# Changing a nanobody's interface with sensor protein TorS

The starting design is a nanobody that sits against helices of the sensor protein TorS. All structures and binding effects described here are computed rather than measured.

Target sequence: MEPVDFSVLDEFKELMGDEGEDEVRDLVALYLEDGPVQLEAMRSSLSSGDVETLKRAAHSFKSSCGNIGAIRLQGTCSELEQKAASGELGADCQTLITQAESSFAEVKAALGSYLAS

Starting nanobody: EVQLVESGGGLVQAGDSLRLSCTASGRISGNGLLAWFRQAPGKEREFVSVIARLSGRTDYADSVRGRFSISADSAKNTVYLQMNSLKPEDTAVYYCAVILFYDEDGSLDENYYHHWGQGTQVTVSS

Predicted complex (target, then binder):
Amino acid sequence: MEPVDFSVLDEFKELMGDEGEDEVRDLVALYLEDGPVQLEAMRSSLSSGDVETLKRAAHSFKSSCGNIGAIRLQGTCSELEQKAASGELGADCQTLITQAESSFAEVKAALGSYLAS
Amino acid sequence: EVQLVESGGGLVQAGDSLRLSCTASGRISGNGLLAWFRQAPGKEREFVSVIARLSGRTDYADSVRGRFSISADSAKNTVYLQMNSLKPEDTAVYYCAVILFYDEDGSLDENYYHHWGQGTQVTVSS
């Protein structure tokens, strides 16, 4: 499974018309700046038992992943959001956060290749 | 860095109208959401209205639906809040805010917003 479904960014580019190239670059740059912030919020909130912050960070990252087409990472964030919403802050959440960090590295590489082409 | 600057606040009487403006400096994504929140003295900040930049879709808090209207001018990187039939309970500091990525479910929750303006005071006398 590809880390990014690039049809999402291709459609966004078409919707933005003449500014599409610049808009895609801006969106990707914003996403790459936001990802580490959300991942850190996930790690720290799990460590402190802060259910609400974990839920919100997972939700926000799920949404930004959807904007980029990072479908696998989006799914990981969705599962994490659901566990936080149910109050399940055990080992499964740690595993999901570790998976999200690994997936983000793959997404970053894929986005870099996409912008270079 | 994105900065949001609100303007248009003031003192008006109940029943009057007022138009707020928010201009963004810096680049925000076409997928972003722009919103207005407000905070009355001693109260928590609450959602007022949101517009999706790409689609133009809007939403409103029940307390202002039918009286307030949000619109955007992408050429000027500006969002407006037209406030009609103002009531004393509309008295608050009004804040402009942005979510950099489309997030319909998160748009009502202030904690999902990436950047905030300084606020503009609206006072409605009875």

Residues are numbered sequentially along each chain, not by an antibody convention. In the binder's CDR1 loop, Arg27 forms a salt bridge with target Asp26, while Gly30 and Asn31 hydrogen-bond to target Glu23 and Asn67, respectively. In CDR3, Phe101 lies among target Leu27, Leu30, Tyr31, Asp34, Ser64 and Asn67. Further along that loop, Asp103 hydrogen-bonds to target His59 and Ser63, and Tyr112 rests against target Arg56 and His59.

## Trial 1: Arg27Tyr and Tyr112Glu

The Arg27Tyr, Tyr112Glu variant is predicted to bind far less strongly than the starting design. It cannot be placed reliably, so its contacts are unknown. Losing either the salt bridge to target Asp26 or the ring against target Arg56 and His59 could be responsible.

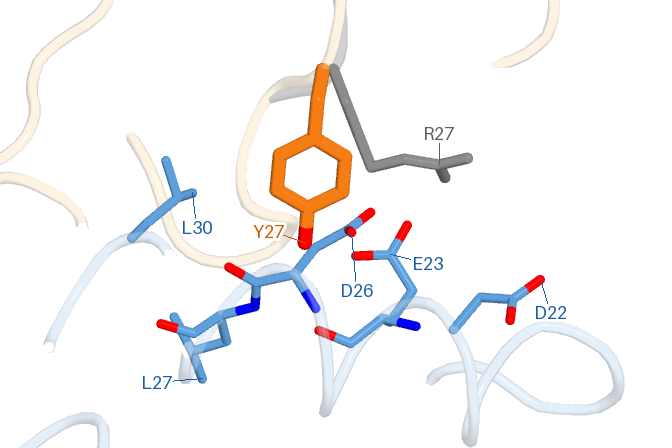
Arg27Tyr is overlaid on the earlier pose, with the old side chain gray, the new one orange and target residues, including Asp26 and Leu30, blue. Throughout, dashed lines are the polar contacts of just the one model drawn; the discussion ignores those that don't recur across predictions.

## Trial 2: Tyr112Arg

Tyr112Arg is flagged for a large predicted affinity loss. No dependable pose emerges, but replacing an aromatic ring with a positive charge beside target Arg56 plausibly trades packing for repulsion.

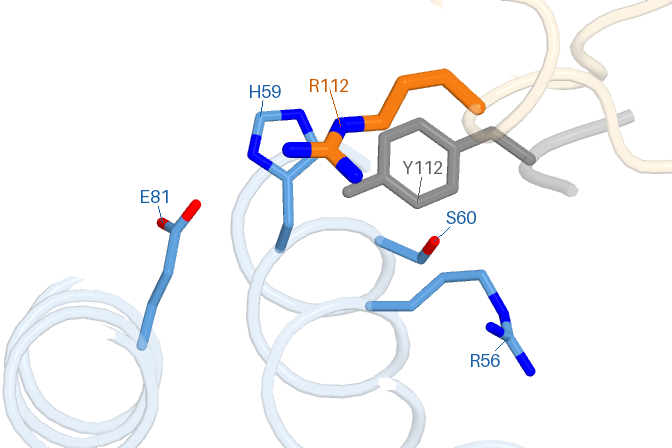
Tyr112Arg is shown with target Arg56, His59, Ser60 and Glu81.

## Trial 3: Arg27Ile

After Arg27Ile, the interface is expected to be far less stable. The pose is uncertain, but a short, branched hydrocarbon cannot reproduce arginine's charge pairing with target Asp26.

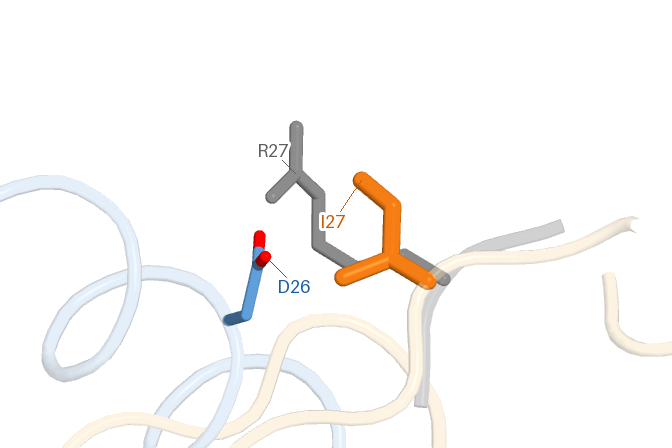
Arg27Ile is overlaid on the earlier pose beside target Asp26.

## Trial 4: Arg27Gly

The Arg27Gly variant is a far weaker predicted binder than the running best, still the starting design. Again the pose is unresolved. Removing the side chain fares badly too, suggesting that isoleucine's problem is the missing arginine more than crowding.

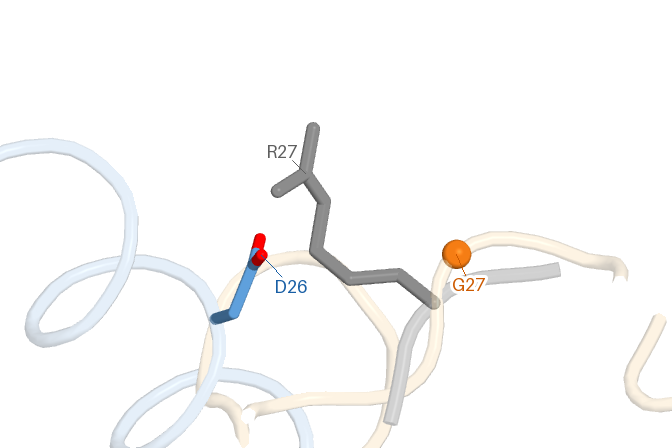
Arg27Gly is overlaid on the earlier pose beside target Asp26.

## Trial 5: Leu100His and Gly106Ala

With Leu100His and Gly106Ala, the nanobody is predicted to bind more strongly, and both CDR3 changes are carried forward. Histidine lies against target Leu30 as leucine did, while alanine, like glycine, only grazes target His59. These contacts do not explain the gain.

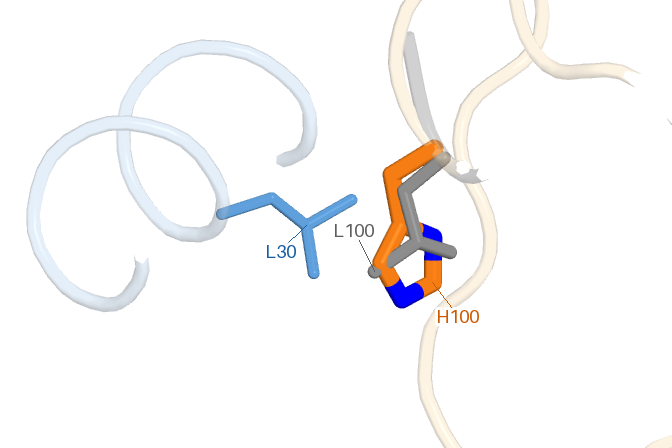
Leu100His is shown beside target Leu30.

## Trial 6: Leu54Val and Phe101Trp

The prediction for Leu54Val with Phe101Trp is an affinity loss. In CDR2, valine retains leucine's contact with target Leu15. Tryptophan reaches target Ser63 but leaves Leu27, so the larger ring may fit less well, although the valine could also contribute.

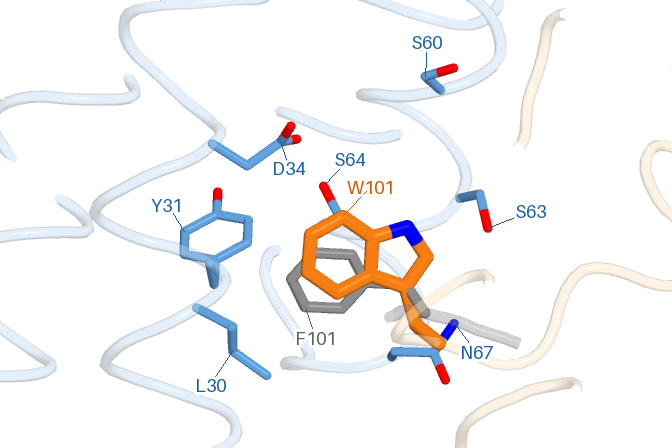
Phe101Trp is shown with target residues including Leu30, Tyr31, Ser63 and Asn67.

## Trial 7: Leu54Ile and Tyr112Glu

Leu54Ile with Tyr112Glu gives a far less stable modelled interface. Isoleucine keeps target Leu15 and adds Met16, and binder Arg53 gains a salt bridge to target Glu23. Glutamate, however, scarcely reaches target Arg56 and His59 despite its suitable charge. The lost tyrosine packing probably outweighs the additions.

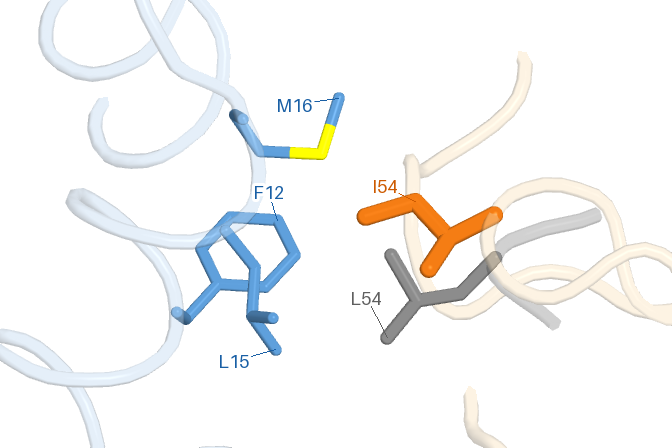
Leu54Ile is shown with target Phe12, Leu15 and Met16.

## Trial 8: Leu54Ile and Phe101Leu

The Leu54Ile, Phe101Leu variant is computed to be a far weaker binder. Isoleucine again reaches target Met16, but Leu101 gives up target Leu30, Tyr31 and Asp34, suggesting that it underfills the site. Binder Glu1 also approaches target Glu33, possibly adding repulsion.

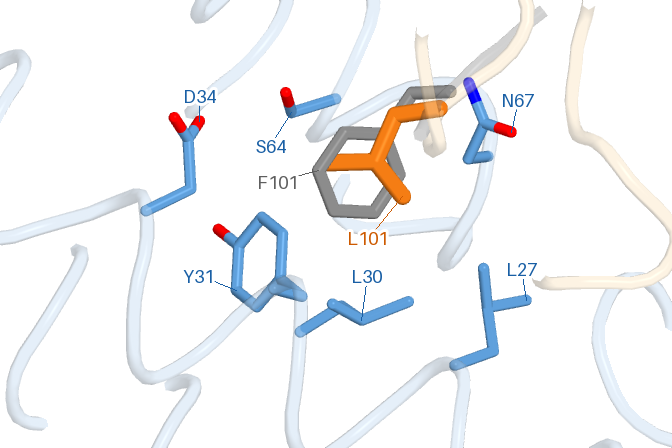
Phe101Leu is shown with target residues including Leu27, Leu30, Tyr31 and Asp34.

## Trial 9: Ile99Leu

The Ile99Leu variant is predicted to bind more strongly and becomes the running best. Neither side chain contacts the target consistently, so the contacts offer no explanation. Moving the side chain's branch point might help CDR3 settle into its bound shape.

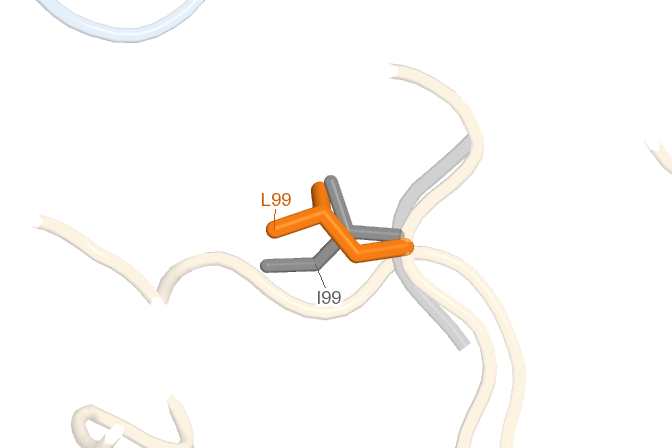
Ile99Leu is shown with no target residue near enough to draw.

## Trial 10: Asn31Lys and Leu34Met

Asn31Lys with Leu34Met brings a predicted affinity gain, and both CDR1 changes are kept. Asparagine touched target Phe12 and hydrogen-bonded to Asn67. Lysine lies along target Phe12, Leu27 and Asn67 and bonds to the Asn67 backbone. Its long hydrocarbon stem and polar tip seem suited to this mixed surface. Binder position 34 makes no lasting target contact before or after, but an indirect contribution remains possible.

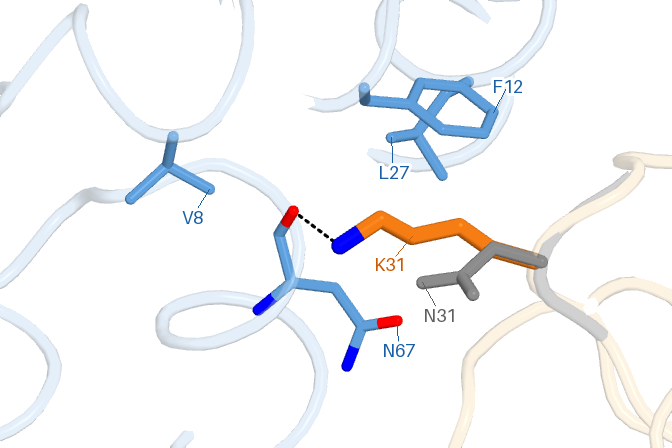
Asn31Lys is shown with target Val8, Phe12, Leu27 and Asn67.

## Trial 11: Ser29Arg and Tyr102Gly

After Ser29Arg and Tyr102Gly, the interface is expected to be far less stable. Where serine only brushed the target, Arg29 meets target Leu30 and forms a salt bridge with Asp26. Binder Arg27 meanwhile loses its packing against target Asp26, Ala29 and Leu30, as though the arginines compete. The backbone hydrogen bonds from binder position 102 to target Ser63 and Asn67 also disappear, perhaps because glycine loosens CDR3.

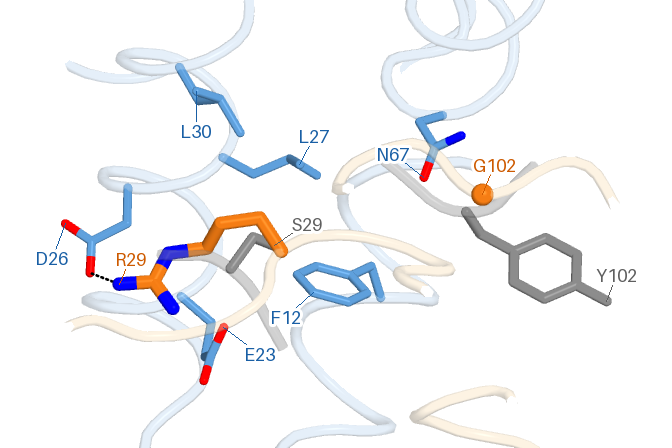
Ser29Arg and Tyr102Gly are shown with target residues including Asp26, Leu30 and Asn67.

## Trial 12: Gly30Thr and Lys31Arg

The Gly30Thr, Lys31Arg variant is about equal to the running best in predicted binding and is not adopted. Threonine still hydrogen-bonds to target Glu23 and adds contact with Met16, while arginine reproduces lysine's interactions. Both changes appear tolerated, at least together.

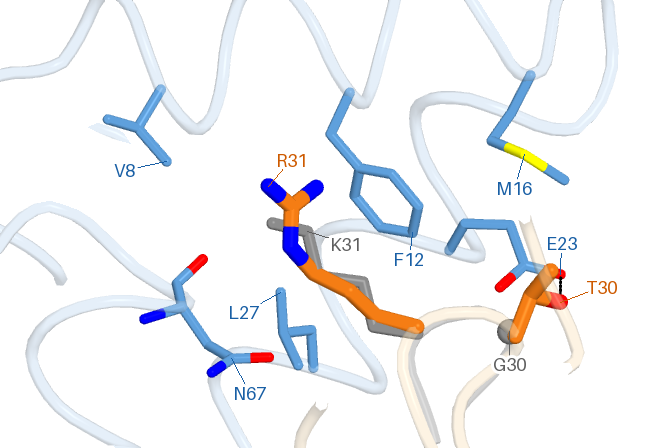
Lys31Arg and Gly30Thr are shown with target residues including Phe12, Met16, Glu23 and Asn67.

## Trial 13: Phe101Tyr and Tyr112Ser

With Phe101Tyr and Tyr112Ser, the nanobody is predicted to bind far less strongly. Tyr101 hydrogen-bonds to the backbone of target Leu30 and Tyr31 but no longer packs against them or Asp34. Serine loses hold of target Arg56 and His59, and binder Lys31 loses its bond to target Asn67. The new polar contacts apparently cannot compensate.

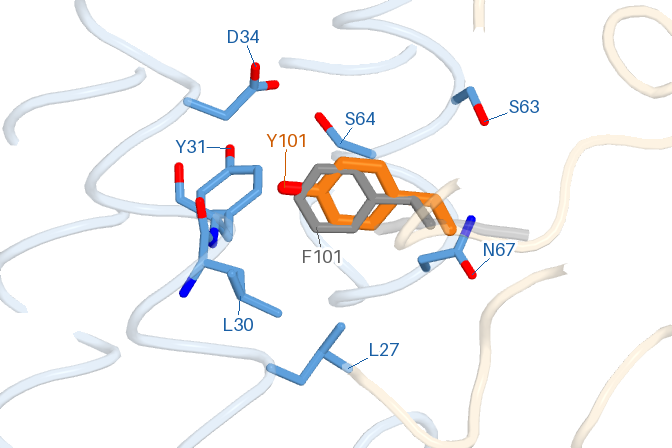
Phe101Tyr is shown with target residues including Leu27, Leu30, Tyr31 and Asn67.

## Trial 14: His100Gly and Ser107Pro

His100Gly with Ser107Pro is flagged for a large predicted affinity loss. Glycine merely skims target Leu27 and Leu30, giving up histidine's packing on the latter. Binder Arg27 also loses target Leu30, and binder Asp103 its hydrogen bond to target Ser63. Neither residue at binder position 107 steadily touches the target, but glycine's flexibility or proline's rigidity could distort CDR3.

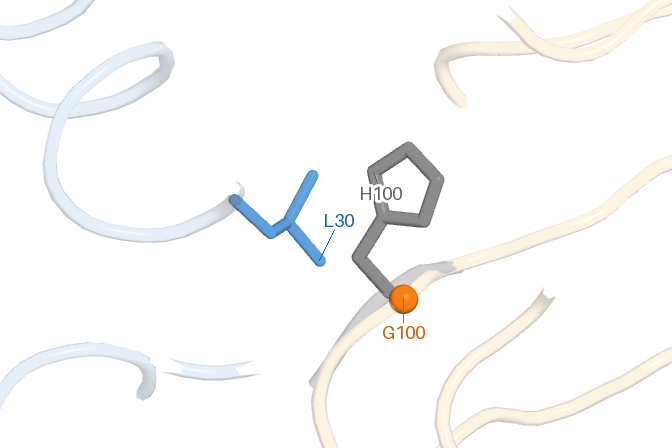
His100Gly is shown beside target Leu30.

## Trial 15: Ile28Trp and Lys31Phe

Ile28Trp with Lys31Phe leaves the modelled interface less stable. Tryptophan, like isoleucine, makes only glancing contact with target Asp26 and Leu30. Phenylalanine keeps target Phe12 and Leu27 and adds Met16 and Glu23, but loses Asn67. Its ring cannot supply lysine's hydrogen bond, which may explain the decline.

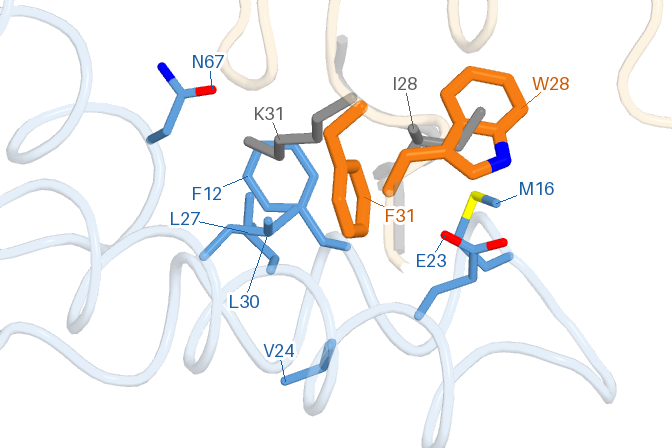
Lys31Phe and Ile28Trp are shown with target residues including Phe12, Met16, Leu27 and Asn67.

## Trial 16: Phe101Asn and Tyr112Phe

The Phe101Asn, Tyr112Phe variant is a far weaker predicted binder. Phe112 preserves the packing against target Arg56 and His59, whereas the small, polar Asn101 retains only target Ser64. Position 101 is therefore the likelier cause, though the changes are not tested separately.

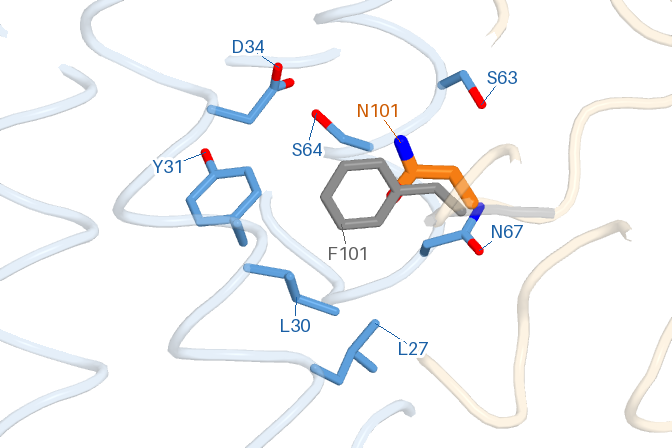
Phe101Asn is shown with target residues including Leu27, Leu30, Tyr31 and Ser64.

## What TorS wants from a binder

The best design comes from trial 10 and carries Asn31Lys, Leu34Met, Ile99Leu, Leu100His and Gly106Ala. It is predicted to bind far better than the start, with a confidently modelled interface.

Final nanobody: EVQLVESGGGLVQAGDSLRLSCTASGRISGKGLMAWFRQAPGKEREFVSVIARLSGRTDYADSVRGRFSISADSAKNTVYLQMNSLKPEDTAVYYCAVLHFYDEDASLDENYYHHWGQGTQVTVSS

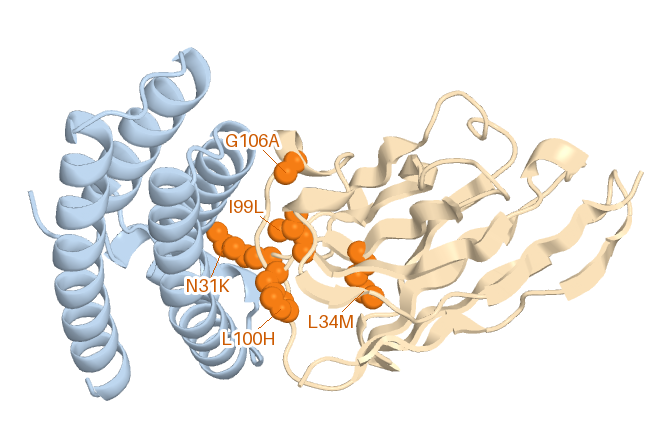
The final complex is shown with the target pale blue, the binder pale orange and side chains that differ from the start as orange spheres.

The predictions favor a binder with arginine at 27 to pair with target Asp26, phenylalanine at 101 to fill the site around target Leu27, Leu30 and Tyr31, and an aromatic ring at 112 against target Arg56 and His59. At binder position 31 they favor a long hydrogen-bond donor, lysine or perhaps arginine, that reaches the target's Asn67 backbone. The evidence for positions 31 and 101 comes entirely from paired changes. Within CDR3, they also favor Leu99, His100 together with Ala106, and intact hydrogen bonds from Tyr102 and Asp103.

The same predictions argue against charged or small residues at binder position 112, resizing or adding polarity to Phe101, glycine at 100 or 102, and a competing arginine at 29. On this surface, a new contact seldom appears to repay the loss of an established one.